# How do side-chain swaps affect a nanobody against a DUF5680 protein?

The binder covers a surface of strands and adjoining loops on a DUF5680 domain-containing protein from the Patescibacteria group, where hydrophobic side chains lie among polar and charged ones.

Target sequence: MSINNLKETQGFFFEMMLAGYTSKEEPEKFFQFDGHKGTKRFSYQKAGGWHGIDEWEHTSGEWSKGTTLIYKDGRPVWQMDYWGYYPKECIPFLKKALAKNYRERLWLGGRGPNIFELPNESWFYSNSTFVEHDFHEFLGRDFIVDKVTRKEVGWHRYTGSSFLKT

Starting nanobody: QVQLVESGGGLVQPGGSLRLSCAASGFPLSRYINSWVRQAPGEGFEWVSSISQGNQTNDGDSAKGRFTTSRDDAKNTLYLQMSNLQPEDTGVYYCATLMSSLFSPAFLSWGQGTQVTVSS

All structures and effects here come from computation, and none was measured experimentally. Each mutant is compared with the template, the best design so far. Numbering is sequential along each chain rather than by an antibody scheme, and CDR1 to CDR3 are the binder's variable loops.

## Serine 35 to isoleucine, leucine 102 to tryptophan, leucine 108 to arginine

What do larger side chains in CDR1 and CDR3 do?

Result: They are predicted to diminish binding. In the template, Leu102 rests against the target's Phe130, Leu139 and Arg157, and Leu108 against the target's Val145 and Arg150. The mutant cannot be placed reliably, so no single swap can be blamed.

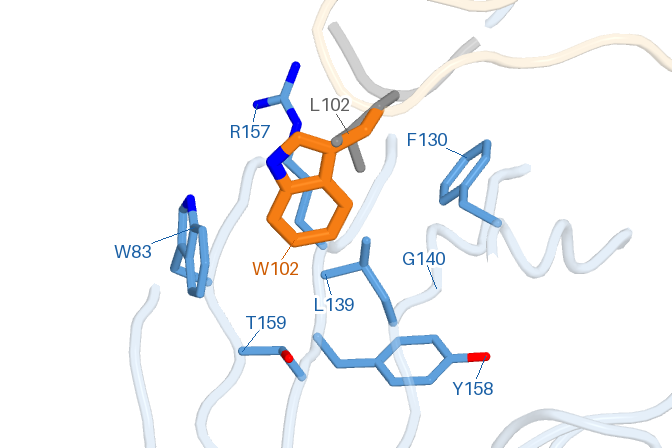
Leucine 102 to tryptophan, old side chain gray and new orange, with target residues including Phe130, Leu139 and Arg157 in blue. Throughout, dashed lines are the polar contacts of just the one model drawn; the text follows the consensus of the predictions, so the two can differ.

## Serine 104 to tyrosine

How does a ring fare at this CDR3 position?

Result: It is predicted to be tolerated, and the template stays. Both residues hydrogen-bond to the target's Arg141 through their backbone, which may explain why the side chain matters little.

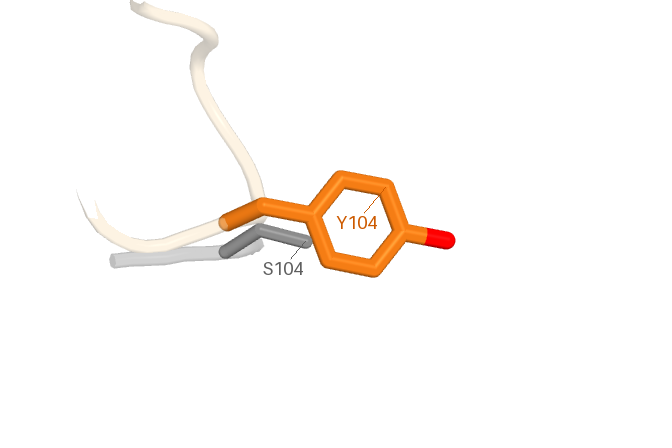
Serine 104 to tyrosine, with no target residue near enough to show.

## Serine 50 to arginine, serine 100 to threonine, proline 105 to tyrosine

What follows from these CDR2 and CDR3 swaps?

Result: The mutant is predicted to be severely damaging. The template's Ser100 hydrogen-bonds to target Ser128, Pro105 meets target Glu152, and Ser50 grazes target Asn114 and Ile115. Larger residues may crowd these sites, but no dependable structure confirms it.

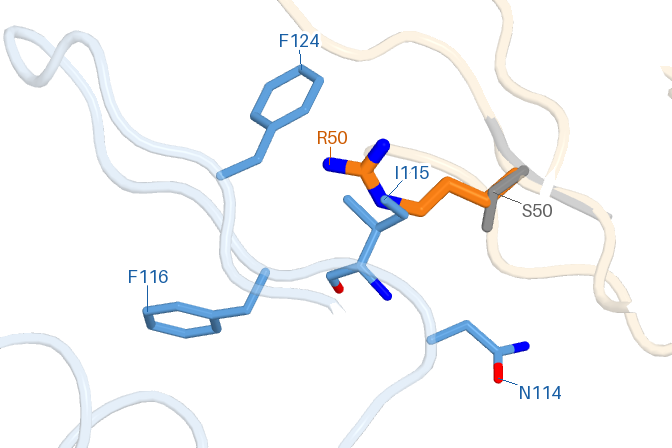
Serine 50 to arginine, overlaid on the template's pose near target Asn114 and Ile115.

## Leucine 108 to arginine

What does this CDR3 swap do alone?

Result: It is predicted to diminish binding greatly. The leucine lies against target Val145 and Arg150. The mutant's placement is uncertain, but arginine plausibly spoils hydrophobic packing and repels the target's Arg150.

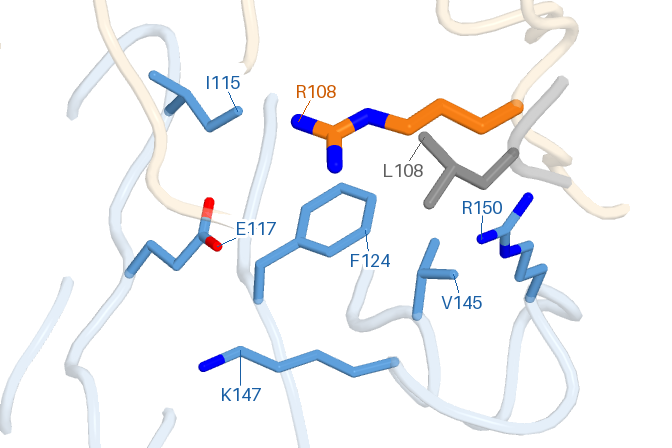
Leucine 108 to arginine near target Phe124, Val145 and Arg150.

## Serine 100 to tryptophan, phenylalanine 103 to tyrosine

How does CDR3 respond to these aromatic swaps?

Result: The pair is predicted to be damaging. Tryptophan removes the small hydroxyl that bonds to target Ser128, while tyrosine alters a ring lying against target Arg157. Without a reliable model, the cause stays open.

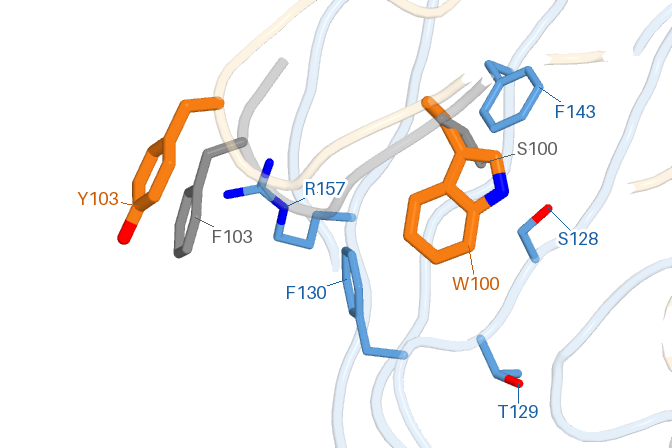
Serine 100 to tryptophan and phenylalanine 103 to tyrosine, with target Ser128, Phe143 and Arg157.

## Isoleucine 33 to methionine, serine 104 to glutamate

What about a flexible side chain in CDR1 and an acid in CDR3?

Result: Predicted binding is about unchanged, and neither swap is kept. Methionine touches target Asn114 as isoleucine does, and glutamate preserves the backbone bond to target Arg141.

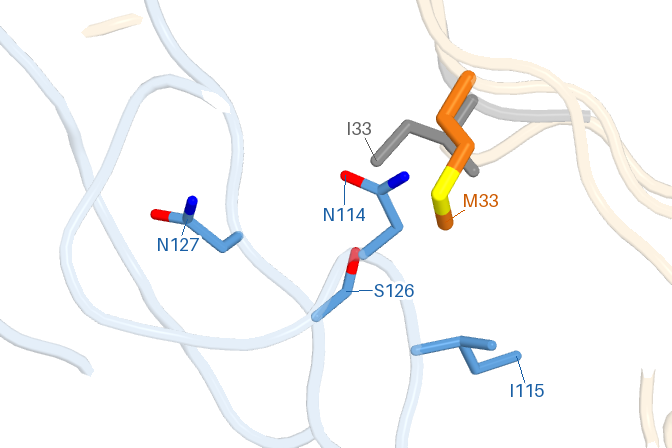
Isoleucine 33 to methionine beside target Asn114 and Ile115.

## Serine 52 to asparagine, leucine 98 to isoleucine

Do these modest CDR2 and CDR3 changes matter?

Result: They are predicted to boost binding, and the mutant becomes the template. Where serine only brushes target Asn114, the binder's Asn52 hydrogen-bonds to the backbone of target Leu108. Its Ile98 retains leucine's contacts with target Phe124 and Phe143 and adds Ile115. The binder's Gln56 and Asn58 also engage target Asn114, though its Leu108 loses a backbone bond to target Arg150. Either swap could account for the gain.

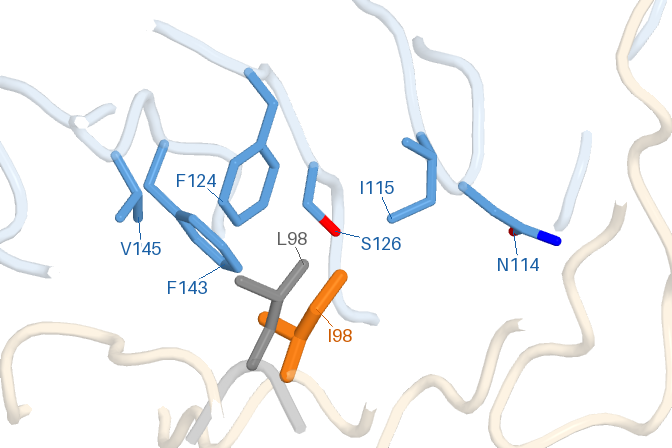
Leucine 98 to isoleucine among target Ile115, Phe124 and Phe143.

## Isoleucine 33 to valine, serine 50 to threonine, serine 101 to asparagine

What comes of one small change in each loop?

Result: Together they are predicted to diminish binding. The binder's positions 33, 50, 56 and 58 all lose contacts with target Asn114, and its Ser100 loses the bond to target Ser128. New contacts, including threonine against target Ile115, apparently do not compensate.

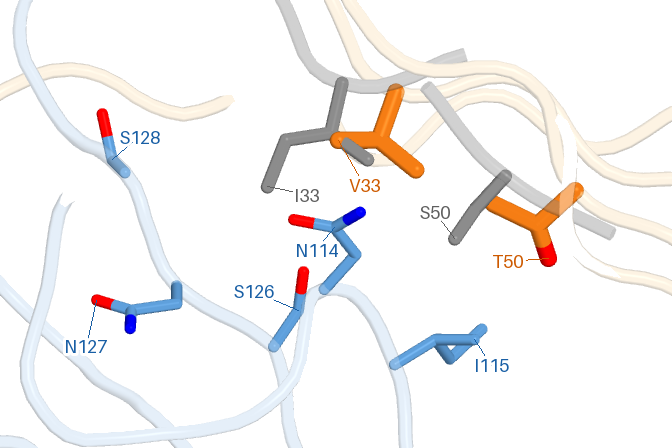
Isoleucine 33 to valine and serine 50 to threonine, near target Asn114, Ile115 and Ser126.

## Asparagine 52 to serine, glutamine 53 to phenylalanine, leucine 108 to methionine

What if serine returns to CDR2 alongside two nonpolar swaps?

Result: The combination is predicted to be damaging. Methionine reaches target Val145 and Arg150, but phenylalanine makes little contact. CDR2 gives up its bond to target Leu108, and the binder's Gln56 and Asn58 release target Asn114, losses that may outweigh the gain.

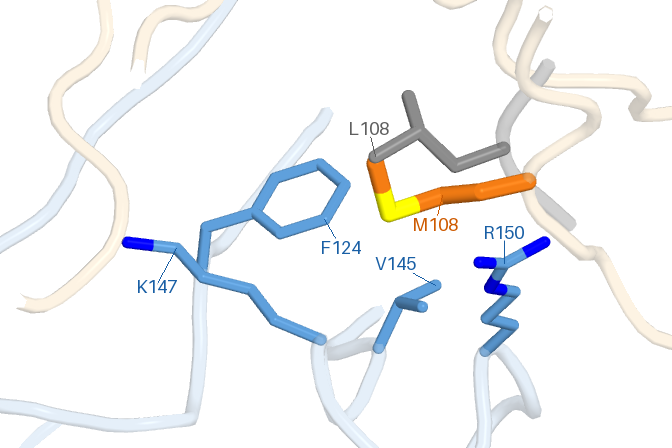
Leucine 108 to methionine beside target Val145 and Arg150.

## Leucine 108 to isoleucine

Does moving a branch on this CDR3 side chain matter?

Result: The swap is predicted to diminish binding. Isoleucine keeps the contact with target Phe124, adds one with Val145 and restores the backbone bond to Arg150, so the contacts do not explain the decline.

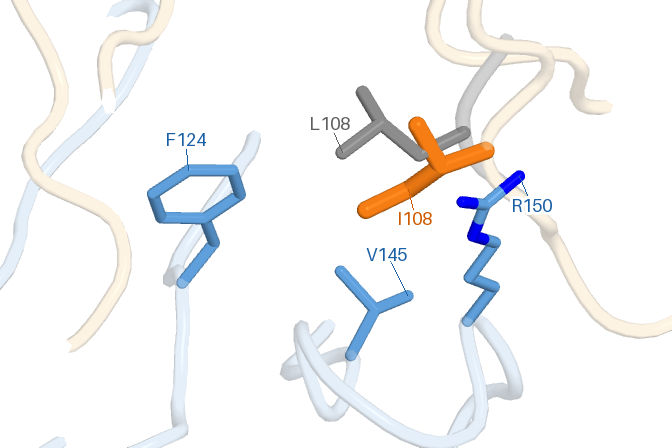
Leucine 108 to isoleucine with target Phe124, Val145 and Arg150.

## Glutamine 53 to arginine, glutamine 56 to arginine, leucine 108 to isoleucine

What happens when two CDR2 arginines accompany that isoleucine?

Result: The trio is predicted to be advantageous and is carried forward. The binder's Arg56 keeps glutamine's contacts with target Leu108 and Asn114 and adds a hydrogen bond to the backbone of target Trp107, plausibly through its longer reach. Its Arg53 only skims the surface, and Ile108 meets target Phe124 as leucine does. Since isoleucine alone is unfavorable, one or both arginines probably supply the benefit.

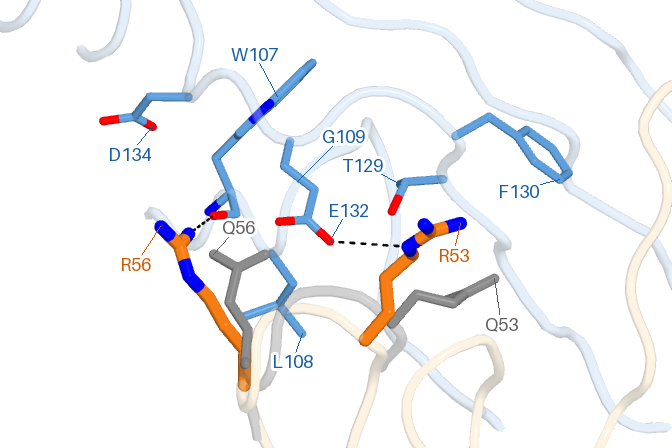
Glutamine 56 to arginine and glutamine 53 to arginine, with target Trp107, Leu108 and Phe130.

## Isoleucine 33 to glutamine

How does an amide fare in CDR1?

Result: It is predicted to be tolerated, leaving the template unchanged. Isoleucine here touches target Ser128, whereas glutamine hydrogen-bonds to the target's Ser126 and the backbone of its Asn114 and Asn127. Packing lost elsewhere, on target Ile115 and Arg150, may cancel that gain.

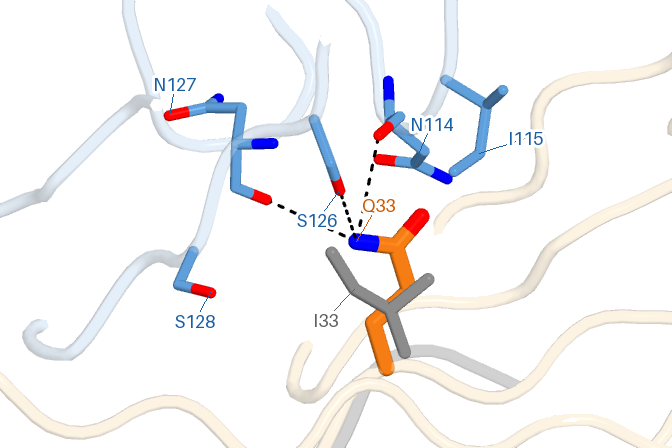
Isoleucine 33 to glutamine near target Asn114, Ser126 and Asn127.

## Alanine 106 to methionine

What does a longer side chain do here in CDR3?

Result: It is predicted to boost binding and joins the template. Methionine retains alanine's contact with target Phe143 and backbone bond to target Glu152, and now lies against the target's Val145 and Glu152 too. Broader packing likely explains the benefit, although the binder's Pro105 loses its contact.

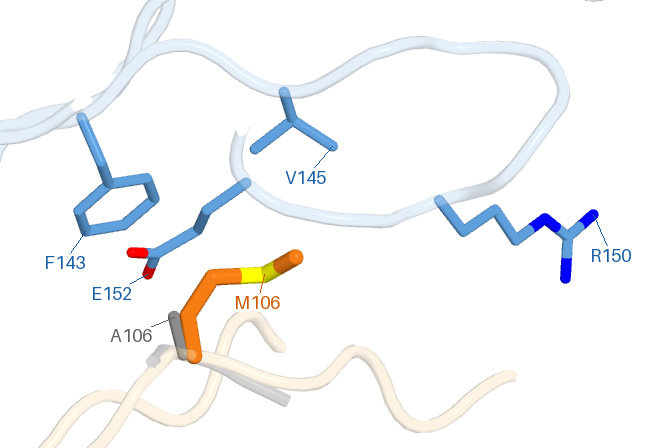
Alanine 106 to methionine among target Phe143, Val145 and Glu152.

## Asparagine 52 to glutamate, serine 100 to valine, phenylalanine 103 to asparagine

What do these polarity changes in CDR2 and CDR3 bring?

Result: They are predicted to diminish binding sharply. The template's Asn52 hydrogen-bonds to target Leu108 and Asn114, and charged glutamate cannot donate such bonds. That is only one possible cause, since the swaps come together and yield no trustworthy structure.

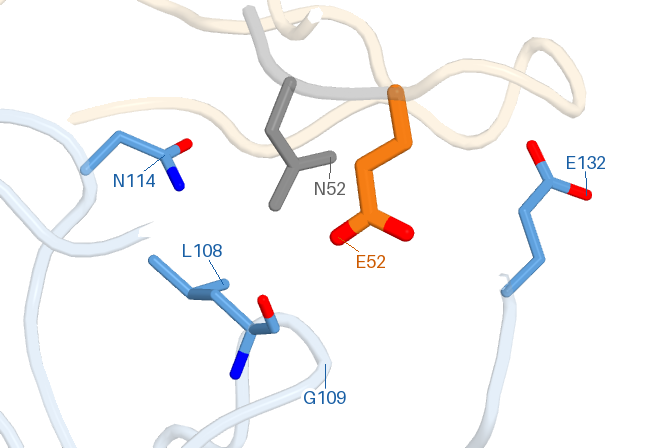
Asparagine 52 to glutamate near target Leu108, Asn114 and Glu132.

## Asparagine 58 to tyrosine, serine 104 to lysine

How do a ring in CDR2 and a positive charge in CDR3 fare?

Result: This mutant is predicted to be very damaging. Tyrosine trades asparagine's hydrogen bonds to target Asn114 and Ile115 for one to target His133. The binder shifts, and its framework Trp47 leaves target Glu117. Lysine, like serine, scarcely reaches target Arg141, so tyrosine is the likelier cause, though it is not tested alone.

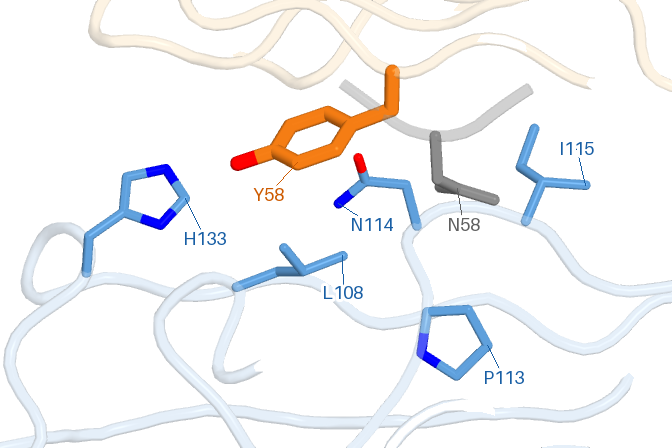
Asparagine 58 to tyrosine with target Leu108, Asn114 and His133.

## Serine 35 to asparagine, serine 100 to threonine, serine 101 to aspartate

What if these CDR1 and CDR3 serines become larger polar residues?

Result: The swaps are predicted to diminish binding. Threonine gains a hydrogen bond to target Arg141, while aspartate stays peripheral. Asparagine settles against target Ile115 as the binder's Ile33 and Ser50 lose it. These mixed changes offer no clear explanation.

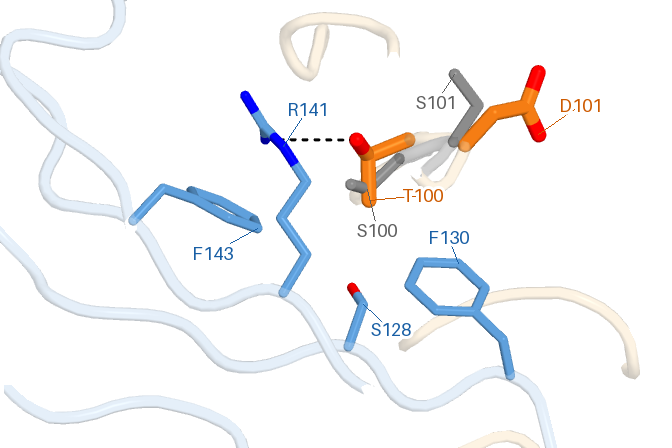
Serine 100 to threonine and serine 101 to aspartate, near target Phe130, Arg141 and Phe143.

## What does this target want from a binder?

The best design is the template that gains Met106 and also carries Asn52, Arg53, Arg56, Ile98 and Ile108. It is predicted to bind far better than the starting nanobody, with a confidently modelled interface.

Final sequence: QVQLVESGGGLVQPGGSLRLSCAASGFPLSRYINSWVRQAPGEGFEWVSSINRGNRTNDGDSAKGRFTTSRDDAKNTLYLQMSNLQPEDTGVYYCATIMSSLFSPMFISWGQGTQVTVSS

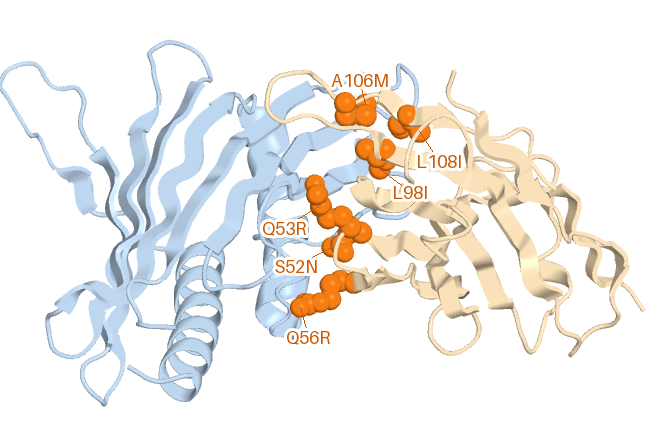
The final complex, target pale blue and binder pale orange, with side chains that differ from the start as orange spheres.

The predictions favor hydrophobic cover for the target's Ile115, Phe124, Phe143 and Val145, supplied by the binder's Trp47, Ile98, Met106 and Ile108, with its Leu102 covering target Phe130 and Leu139. They also favor hydrogen-bonding residues in CDR2, namely Ser50, Asn52, Arg56 and Asn58, facing target Asn114 and the nearby loop backbone.

Binder position 33 tolerates methionine or glutamine, and position 104 tyrosine or glutamate. The predictions argue against arginine at binder position 108 and against loosening CDR2's hold on target Asn114. Every mutant that enlarges the binder's Ser100 also fares worse, though always with other swaps present.